The target is an HTH AraC/XylS-type domain-containing protein from Nostocales.

Target sequence: MLEEMSQENSYSNLVIQAISQHLKGEVPAIKTIAHNLATSVRNLQRELQTEGTSYQQLLDATRKELALRHLKKTDTPIHDVAFLLGFSEPSAFHRAFKRWTGKTPGAYRYVDC

Starting nanobody, numbered sequentially along its chain: QVQLVESGGGSVQAGGSLRLSCAASGSISSISAMGWFRQAPGKEREGVAALLPSFGLAYYANSVKGRFTVSLDNAKNTVYLQMNSLKPEDTALYYCAAPDSLQVRVLTPENYDYWGQGTQVTVSA

Co-folded model of the target and the binder:
């Protein structure tokens, strides 16, 4: 039986969940996520496009959201946050975070919104 | 801590429209989602609509799909719920809510940690 997809079980939601589960110091390749969801890369890309997004957009947004949480909700050192999110070096994380938020990770962590 | 304040509730005739607002303050830069929920007398609180701003995604309960629209004004840190073609069964206390962490089941009240006080919407036949 084809399961009827609710908005909460859309490919976008499933991919966000899968990225969050697989993001353990390495950026998951789309092939890894497609395999996890029992689908092909081509089908996954097509379904995400139909939903108005892409794997890269979901990956970037997921890394951003997890970064924001780590910086505000934990004491995890900033360089460890970068590593956990799959950045090869802290400077790459700093550039991405500034692109995402307009602030450095340190400024974000210690300044009220 | 995040503070959420709803406004815009009121009474309207069936077929009418209302626009609810949810103003967020406090540590709002960490909010991954904003959800709208409602509770009618004698019923459980249910998800109505939700927005995942960083993902550009919006979700709707089947009962309101096509009639309600959720949107965000980043400059004002305010989420709106535009309710069109209102029906008597939409009568409820409407709440906005935000989770403490990234959520993918965004219409489930149990996944939300910060709640507003609610604003009453009453739709007359």
């Amino acid at each position: 039986m084809l399961e009827e997809m609710s908005q909460e079980n859309s490919y976008s939601n499933l991919v966000i969940q899968a990225i969050s589960q697989h993001l353990k110091g390495e950026v998951p390749a789309i092939k890894t996520i497609a395999h996890n969801l029992a689908t092909s890369v081509r089908n996954l890309q097509r379904e995400l496009q139909t939903e108005g997004t892409s794997y890269q957009q979901l990956l970037d947004a997921t890394r951003k959201e997890l970064a924001l949480r780590h910086l505000k909700k934990t004491d995890t050192p900033i360089h460890d946050v970068a590593f956990l999110l799959g950045f090869s070096e802290p400077s790459a994380f700093h550039r991405a975070f500034k692109r995402w938020t307009g602030k450095t990770p340190g400024a974000y962590r210690y300044v009220d919104c | 801590q995040v503070q959420l304040v709803e406004s815009g509730g009121g009474s309207v005739q069936a077929g009418g429209s209302l626009r609810l607002s949810c103003a967020a303050s406090g540590s709002i830069s960490s909010i991954s989602a904003m959800g709208w929920f409602r509770q009618a007398p004698g019923k459980e609180r249910e998800g109505v609509a939700a927005l995942l701003p960083s993902f550009g995604l919006a979700y709707y309960a089947n009962s309101v799909k096509g009639r309600f629209t959720v949107s965000l004004d980043n400059a004002k840190n305010t989420v709106y719920l535009q309710m069109n073609s209102l029906k008597p069964e939409d009568t409820a206390l409407y709440y906005c809510a935000a989770p403490d962490s990234l959520q993918v089941r965004v219409l489930t009240p149990e996944n939300y940690d910060y709640w507003g006080q609610g604003t009453q919407v009453t739709v007359s036949a």

All structures and effects on binding described here are computational predictions, not laboratory measurements.

## Trial 1: Ser32Lys and Arg105Lys

The Ser32Lys and Arg105Lys substitutions reduce predicted affinity for the target. The first places a long, positively charged side chain in CDR1, and the second exchanges one basic residue for another in CDR3. Neither the starting design nor the variant is docked reliably, so no contact can account for the difference. The starting design remains the parent sequence.

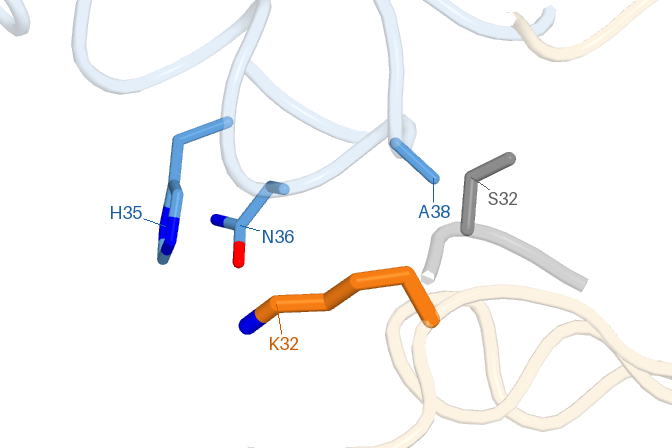
Ser32Lys near target His35, Asn36 and Ala38, with the old binder laid onto the new pose, the old side chain in gray, the new one in orange and target residues in blue. Dashes in these pictures mark polar contacts in a single prediction; the discussion ignores those that don't recur across predictions.

## Trial 2: Ser29Asn and Val106Ile

Binding after Ser29Asn and Val106Ile is predicted to be weaker. Both mutations are modest enlargements, one polar in CDR1 and one aliphatic in CDR3. The binder still has no well-defined position on the target, which leaves the loss unexplained, and neither mutation is retained.

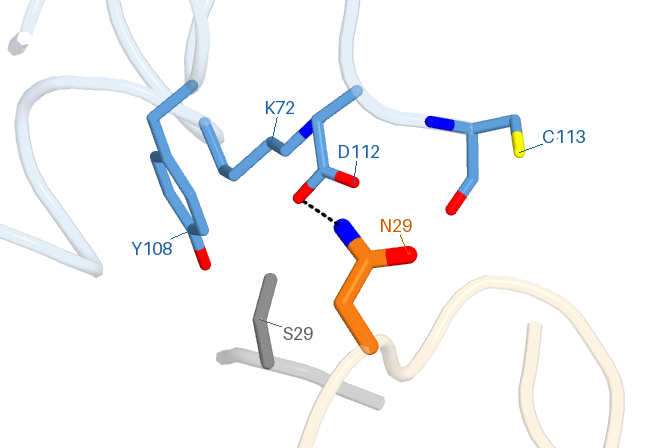
Ser29Asn with target Lys72, Tyr108, Asp112 and Cys113.

## Trial 3: Ser29Phe and Ser101Glu

The variant carrying Ser29Phe and Ser101Glu shows a gain in predicted affinity, and a credible binding mode appears for the first time. Phe29 in CDR1 grazes the target's C-terminal Cys113, while Glu101 in CDR3 makes light contact with target Arg69. An acidic side chain is a reasonable partner for that arginine, and an aromatic ring offers more packing surface than serine. Both contacts are marginal, however, and neither mutation can be credited alone. This variant becomes the parent sequence.

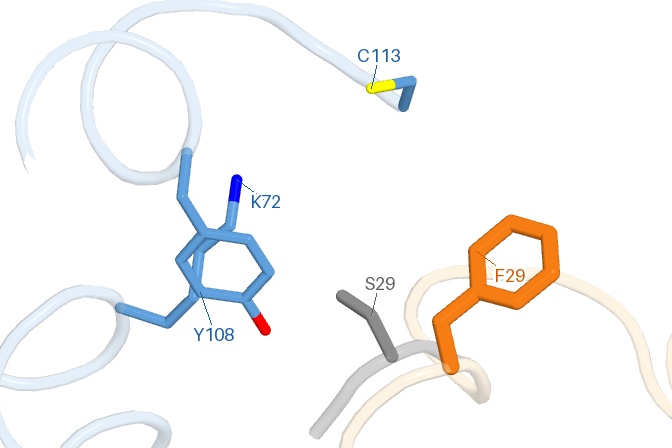
Ser29Phe with target Lys72, Tyr108 and Cys113.

## Trial 4: Tyr59Leu and Leu107Gln

Tyr59Leu with Leu107Gln is of interest because the pair greatly impairs predicted binding. In the parent, Tyr59 of CDR2 rests against target Gln7 and Asn13 and hydrogen bonds to the latter. Leu107 of CDR3 lies against target Glu8 and bonds to it through the backbone. The variant has no reliable pose. Leucine offers neither the ring nor the hydroxyl of tyrosine, which may explain the loss, although the more polar residue at 107 could also contribute. The parent is kept.

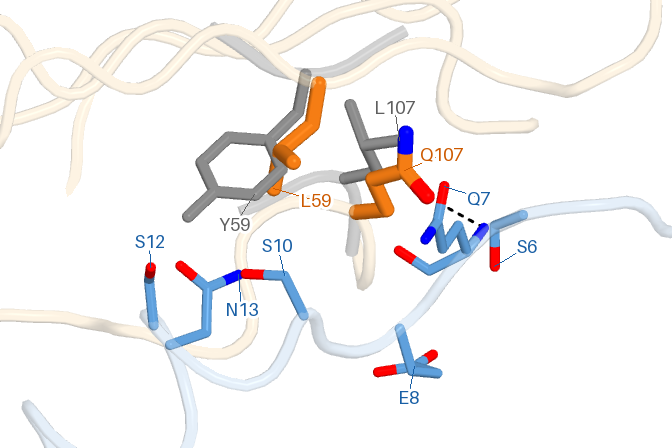
Tyr59Leu and Leu107Gln with target Gln7, Glu8, Ser12 and Asn13.

## Trial 5: Phe55Gln and Thr108Arg

The Phe55Gln and Thr108Arg substitutions sharply reduce predicted affinity. Phe55 in CDR2 ordinarily nestles among target Ile16, Ala61, Thr62 and Glu65, all helical residues, and binder Thr108 in CDR3 hydrogen bonds to target Glu8. With both replaced, the docking becomes uncertain and the pair is discarded. A polar amide seems poorly suited to the largely nonpolar surface beneath Phe55, but this trial cannot separate the two effects.

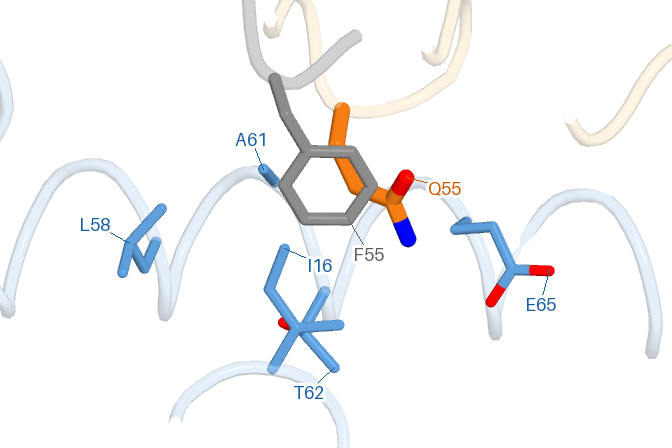
Phe55Gln with target Ile16, Leu58, Ala61, Thr62 and Glu65.

## Trial 6: Phe55Val and Arg105Ile

Binding after Phe55Val and Arg105Ile is predicted to be much weaker. Valine keeps position 55 hydrophobic, but is probably too short to span the surface from target Ile16 to Glu65. Isoleucine in CDR3 cannot form the salt bridge that Arg105 makes with target Glu8. Either change could underlie the loss of a defined binding mode, and neither is carried forward.

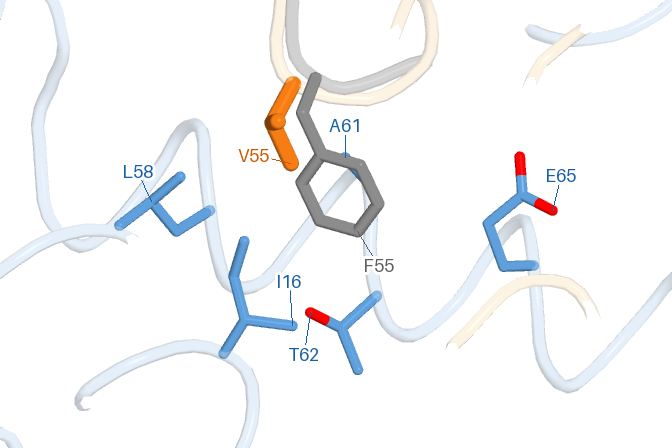
Phe55Val with target Ile16, Leu58, Ala61, Thr62 and Glu65, the variant laid onto the earlier design's pose.

## Trial 7: Phe55Asn and Val104Asn

The variant with Phe55Asn and Val104Asn shows a large loss of predicted affinity. In the parent, Val104 of CDR3 sits against target Asn13, Ile16 and Gln17, with a backbone hydrogen bond to Asn13. Both replaced residues thus touch target Ile16, and two small amides would plausibly leave its nonpolar side chain poorly covered. No dependable pose remains, and the parent stands.

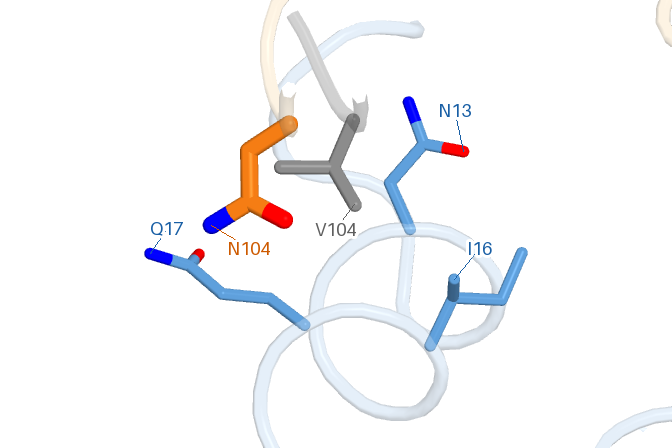
Val104Asn with target Asn13, Ile16 and Gln17, the variant laid onto the earlier design's pose.

## Trial 8: Ser30Ile and Asp100Gln

Ser30Ile with Asp100Gln merits attention because it impairs predicted binding. Ser30 in CDR1 only brushes target Leu68 and Tyr108, whereas Asp100 in CDR3 holds target Lys73 through a salt bridge and a backbone hydrogen bond. Glutamine removes the negative charge, a likely reason why the variant cannot be placed with confidence, though the branched isoleucine may also fit badly. Both mutations are dropped.

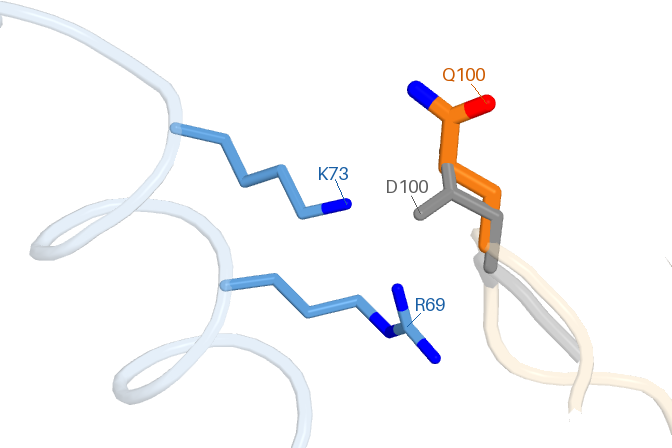
Asp100Gln with target Arg69 and Lys73.

## Trial 9: Ser30Asp and Phe55Tyr

The Ser30Asp and Phe55Tyr substitutions lower predicted affinity, and the pose is again uncertain. Tyrosine preserves the ring at position 55 but adds a hydroxyl that the patch around target Ile16 and Ala61 may not accommodate. Aspartate brings a charge to a position bordering the nonpolar target Leu68. The loss is smaller than in the earlier Phe55 variants, consistent with some value in the ring, although the accompanying mutations differ. The parent is unchanged.

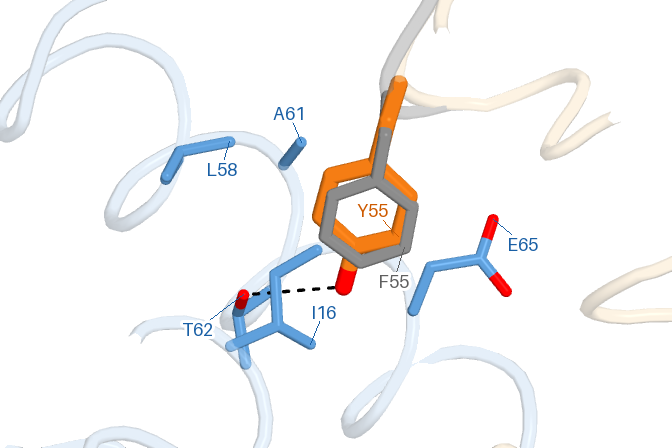
Phe55Tyr with target Ile16, Leu58, Ala61, Thr62 and Glu65.

## Trial 10: Tyr59Thr and Leu107Arg

Binding after Tyr59Thr and Leu107Arg is expected to be weaker. Threonine has a hydroxyl but little of the reach with which Tyr59 meets target Gln7 and Asn13. Arginine at 107 could in principle pair with target Glu8, on which Leu107 rests, but the variant yields no trustworthy pose in which to see this. The pair is not retained.

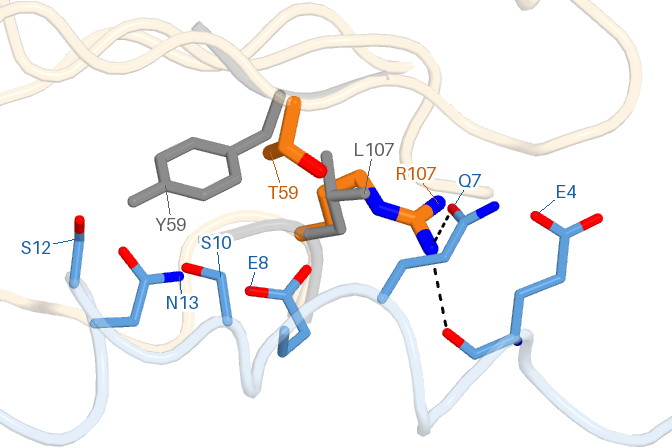
Leu107Arg and Tyr59Thr with target Gln7, Glu8, Ser12 and Asn13.

## Trial 11: Phe55Thr and Asp100Gln

The variant combining Phe55Thr and Asp100Gln shows a large loss of predicted affinity. It gives up both the aromatic packing around target Ile16 and the charge pairing with target Lys73, and its placement is unresolved. Asp100Gln accompanied a milder loss in trial 8, which suggests that the small, polar threonine adds a cost, although Ser30Ile was also present there. The parent is kept.

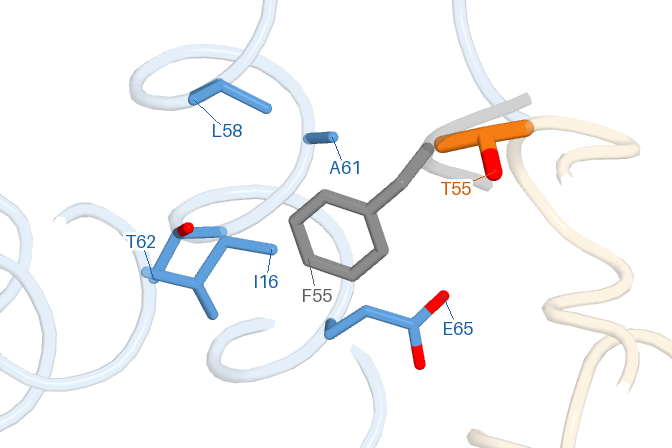
Phe55Thr with target Ile16, Leu58, Ala61, Thr62 and Glu65, the variant laid onto the earlier design's pose.

## Trial 12: Ser30His and Thr108Arg

Ser30His with Thr108Arg is worth examining because it improves predicted binding. Where serine made only glancing contact, His30 lies against target Glu65 and Leu68 and hydrogen bonds to Glu65. Its polar ring seems well matched to a site that combines an acid with an aliphatic side chain. Binder Arg108 replaces threonine's hydrogen bond to target Glu8 with a salt bridge and packing. Elsewhere, binder Ile28 gains contact with target Cys113, and binder Leu102 with target Glu65.

The gain belongs to the pair, which enters the parent sequence. Since Arg108 is accommodated here, Phe55Gln becomes the likelier cause of the loss in trial 5.

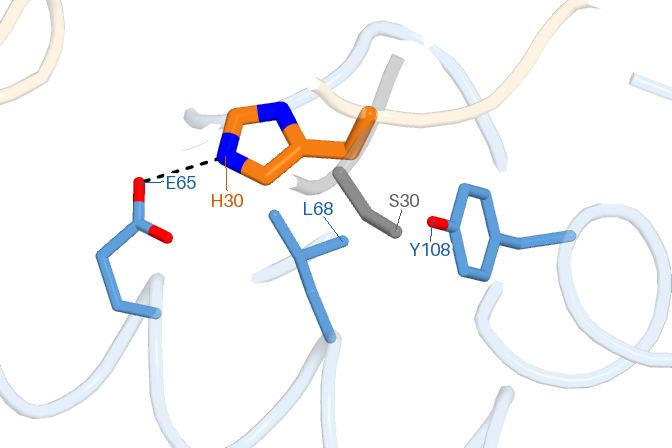
Ser30His with target Glu65, Leu68 and Tyr108.

## Trial 13: Gln103Pro and Val104Gln

The Gln103Pro and Val104Gln substitutions in CDR3 reduce predicted affinity. Position 103 has no persistent target contact before or after. Gln104 makes backbone hydrogen bonds to target Asn13 and Gln17, but lacks valine's packing on those residues and on target Ile16. The binder shifts, so that its Ala58 and Tyr59 engage target Asn9, while Tyr59 loses its packing on target Gln7 and its hydrogen bond to Asn13. Binder Ile28 also leaves target Cys113. The new contacts apparently do not compensate, and the parent is kept.

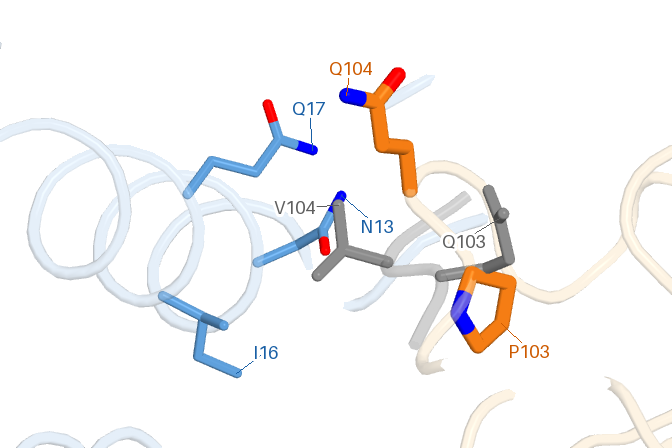
Val104Gln and Gln103Pro with target Asn13, Ile16 and Gln17.

## Trial 14: Pro99Val and Val104Gln

Binding after Pro99Val and Val104Gln is predicted to be stronger. Position 99 in CDR3 has no lasting contact with the target as either residue, and Gln104 retains only the packing on target Gln17. The benefit seems to come from a shift in pose: binder Ser32 now hydrogen bonds to target Glu65, Asp100 forms a salt bridge with target Lys72, and Glu101 lies against target Lys73. In exchange, binder Arg105 and Leu107 give up contacts with target Glu8, and Ile28 with target Cys113.

Because Val104Gln also occurs in trial 13, its partner mutation evidently matters. Removing the constraint of Pro99 may let the loop present its acids more favorably. Both mutations join the parent sequence.

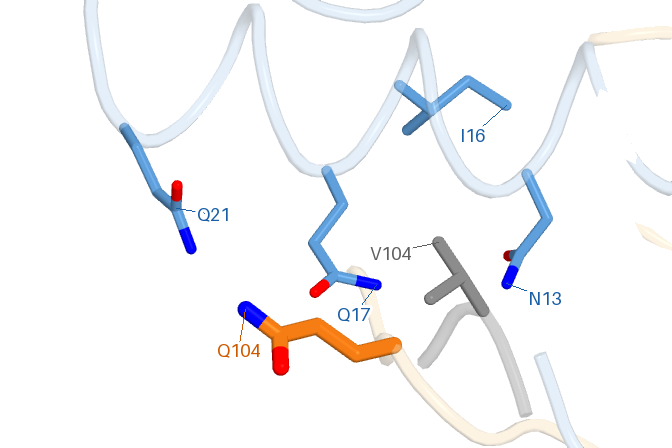
Val104Gln with target Asn13, Ile16, Gln17 and Gln21.

## Trial 15: Phe29Tyr and Leu57Pro

The variant with Phe29Tyr and Leu57Pro shows a large loss of predicted affinity. In the current parent, Phe29 rests on target Lys72, and Leu57 of CDR2 on target Asn9 and Ser12. Proline shortens the side chain and restricts the backbone close to Phe55, so it may distort CDR2, though the added hydroxyl at 29 cannot be excluded as a cause. The binding mode is no longer well defined, and both mutations are discarded.

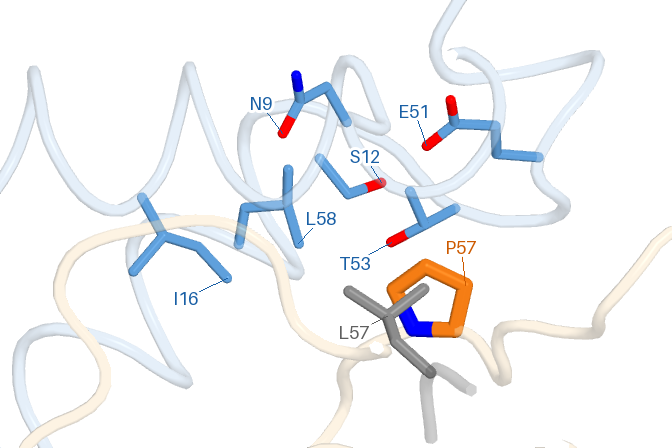
Leu57Pro with target Asn9, Ser12, Ile16 and Thr53.

## Trial 16: Ser54Asp and Tyr59Thr

Ser54Asp with Tyr59Thr is instructive because it severely impairs predicted binding. Ser54 in CDR2 fits against target Lys64 and Glu65 and hydrogen bonds to both. Aspartate might suit the lysine, but would probably be repelled by the glutamate. Threonine also removes the ring that Tyr59 lays against target Met5 and Asn13. As with each earlier replacement of Tyr59, no reliable pose results, and the parent stands.

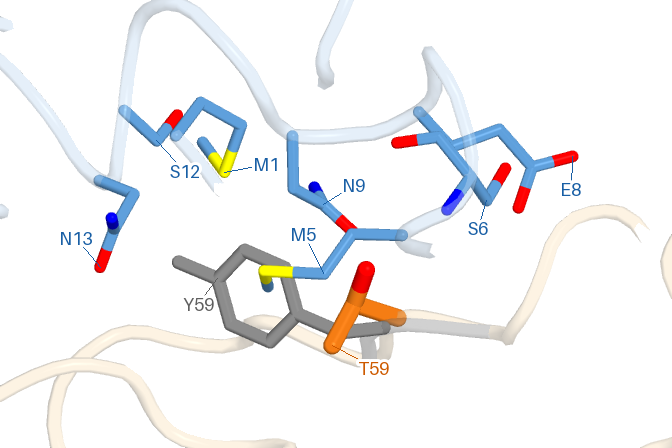
Tyr59Thr with target Met5, Asn9, Ser12 and Asn13, the variant laid onto the earlier design's pose.

## Trial 17: Leu57Asn and Gln104Val

The Leu57Asn and Gln104Val substitutions reduce predicted affinity. Asn57 only skims target Ser12, where leucine packed on both Asn9 and Ser12. The restored Val104 recovers its backbone hydrogen bond to target Asn13 and its packing on Asn13 and Ile16, and binder Tyr60 gains a backbone bond to target Gln7. However, the pose shifts, breaking the links of binder Ser54, Asp100 and Glu101 to target Lys64, Lys72 and Lys73, respectively. These losses appear to outweigh the recovered contacts, and neither mutation is kept.

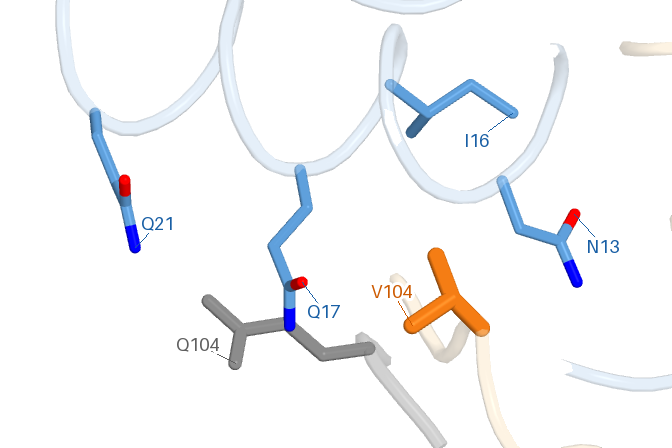
Gln104Val with target Asn13, Ile16, Gln17 and Gln21.

## Trial 18: Ala58Ser and Gln103Pro

Binding after Ala58Ser and Gln103Pro is predicted to be stronger. Ser58 in CDR2 loses alanine's backbone hydrogen bond to target Asn9 and makes no consistent contact, but the neighboring Tyr59 gains a hydrogen bond to target Ser12. Pro103 forms a backbone hydrogen bond to target Gln17, which Gln103 did not. Binder Leu57 and Leu102 cease to pack on target Ser12 and Ile16, respectively.

Proline may hold CDR3 in a useful shape now that position 99 is valine, which would fit the different outcome in trial 13. Its effect is not isolated from that of Ser58, and both are carried forward.

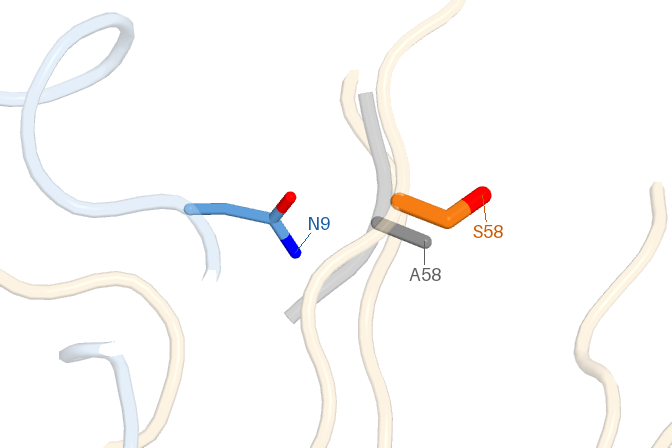
Ala58Ser with target Asn9.

## The resulting design

The variant from trial 18 is the best overall, with a confidently modelled interface and far stronger predicted binding than the starting design. It carries Ser29Phe, Ser30His, Ala58Ser, Pro99Val, Ser101Glu, Gln103Pro, Val104Gln and Thr108Arg.

Final sequence: QVQLVESGGGSVQAGGSLRLSCAASGSIFHISAMGWFRQAPGKEREGVAALLPSFGLSYYANSVKGRFTVSLDNAKNTVYLQMNSLKPEDTALYYCAAVDELPQRVLRPENYDYWGQGTQVTVSA

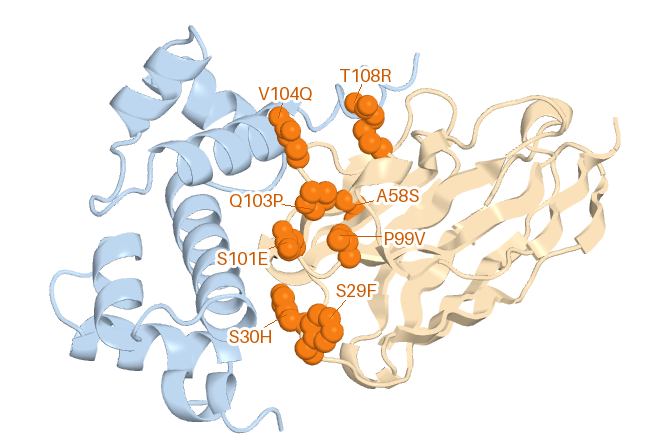
The whole final complex, with the target in pale blue, the binder in pale orange and side chains that differ from the start as orange spheres.

## What the target favors

The predictions favor phenylalanine at binder position 55, covering target Ile16, Leu58, Ala61, Thr62 and Glu65. Around it, they favor uncharged hydrogen-bonding side chains directed at target Glu65: His30, Ser32 and Ser54, the last also bonding to target Lys64. Binder Leu102 adds packing on the same glutamate.

The target's basic residues are best met by acids, with binder Asp100 pairing with Lys73, and Glu101 with both Arg69 and Lys73. On the helix bearing target Ser12, Asn13 and Gln17, the predictions favor Tyr59 together with the backbone hydrogen bonds of Pro103 and Gln104, the latter two in a loop that has valine at 99. Binder Leu57 supplies nonpolar packing on target Thr53.

The changes to avoid are smaller or more polar residues at binder position 55, loss of the ring at 59 or the charge at 100, an acid at 30 or 54, and proline or asparagine at 57. Since every trial changes two residues, these preferences are inferred from combinations, and they are best supported at positions 55 and 59, where several different replacements all accompany weaker predicted binding.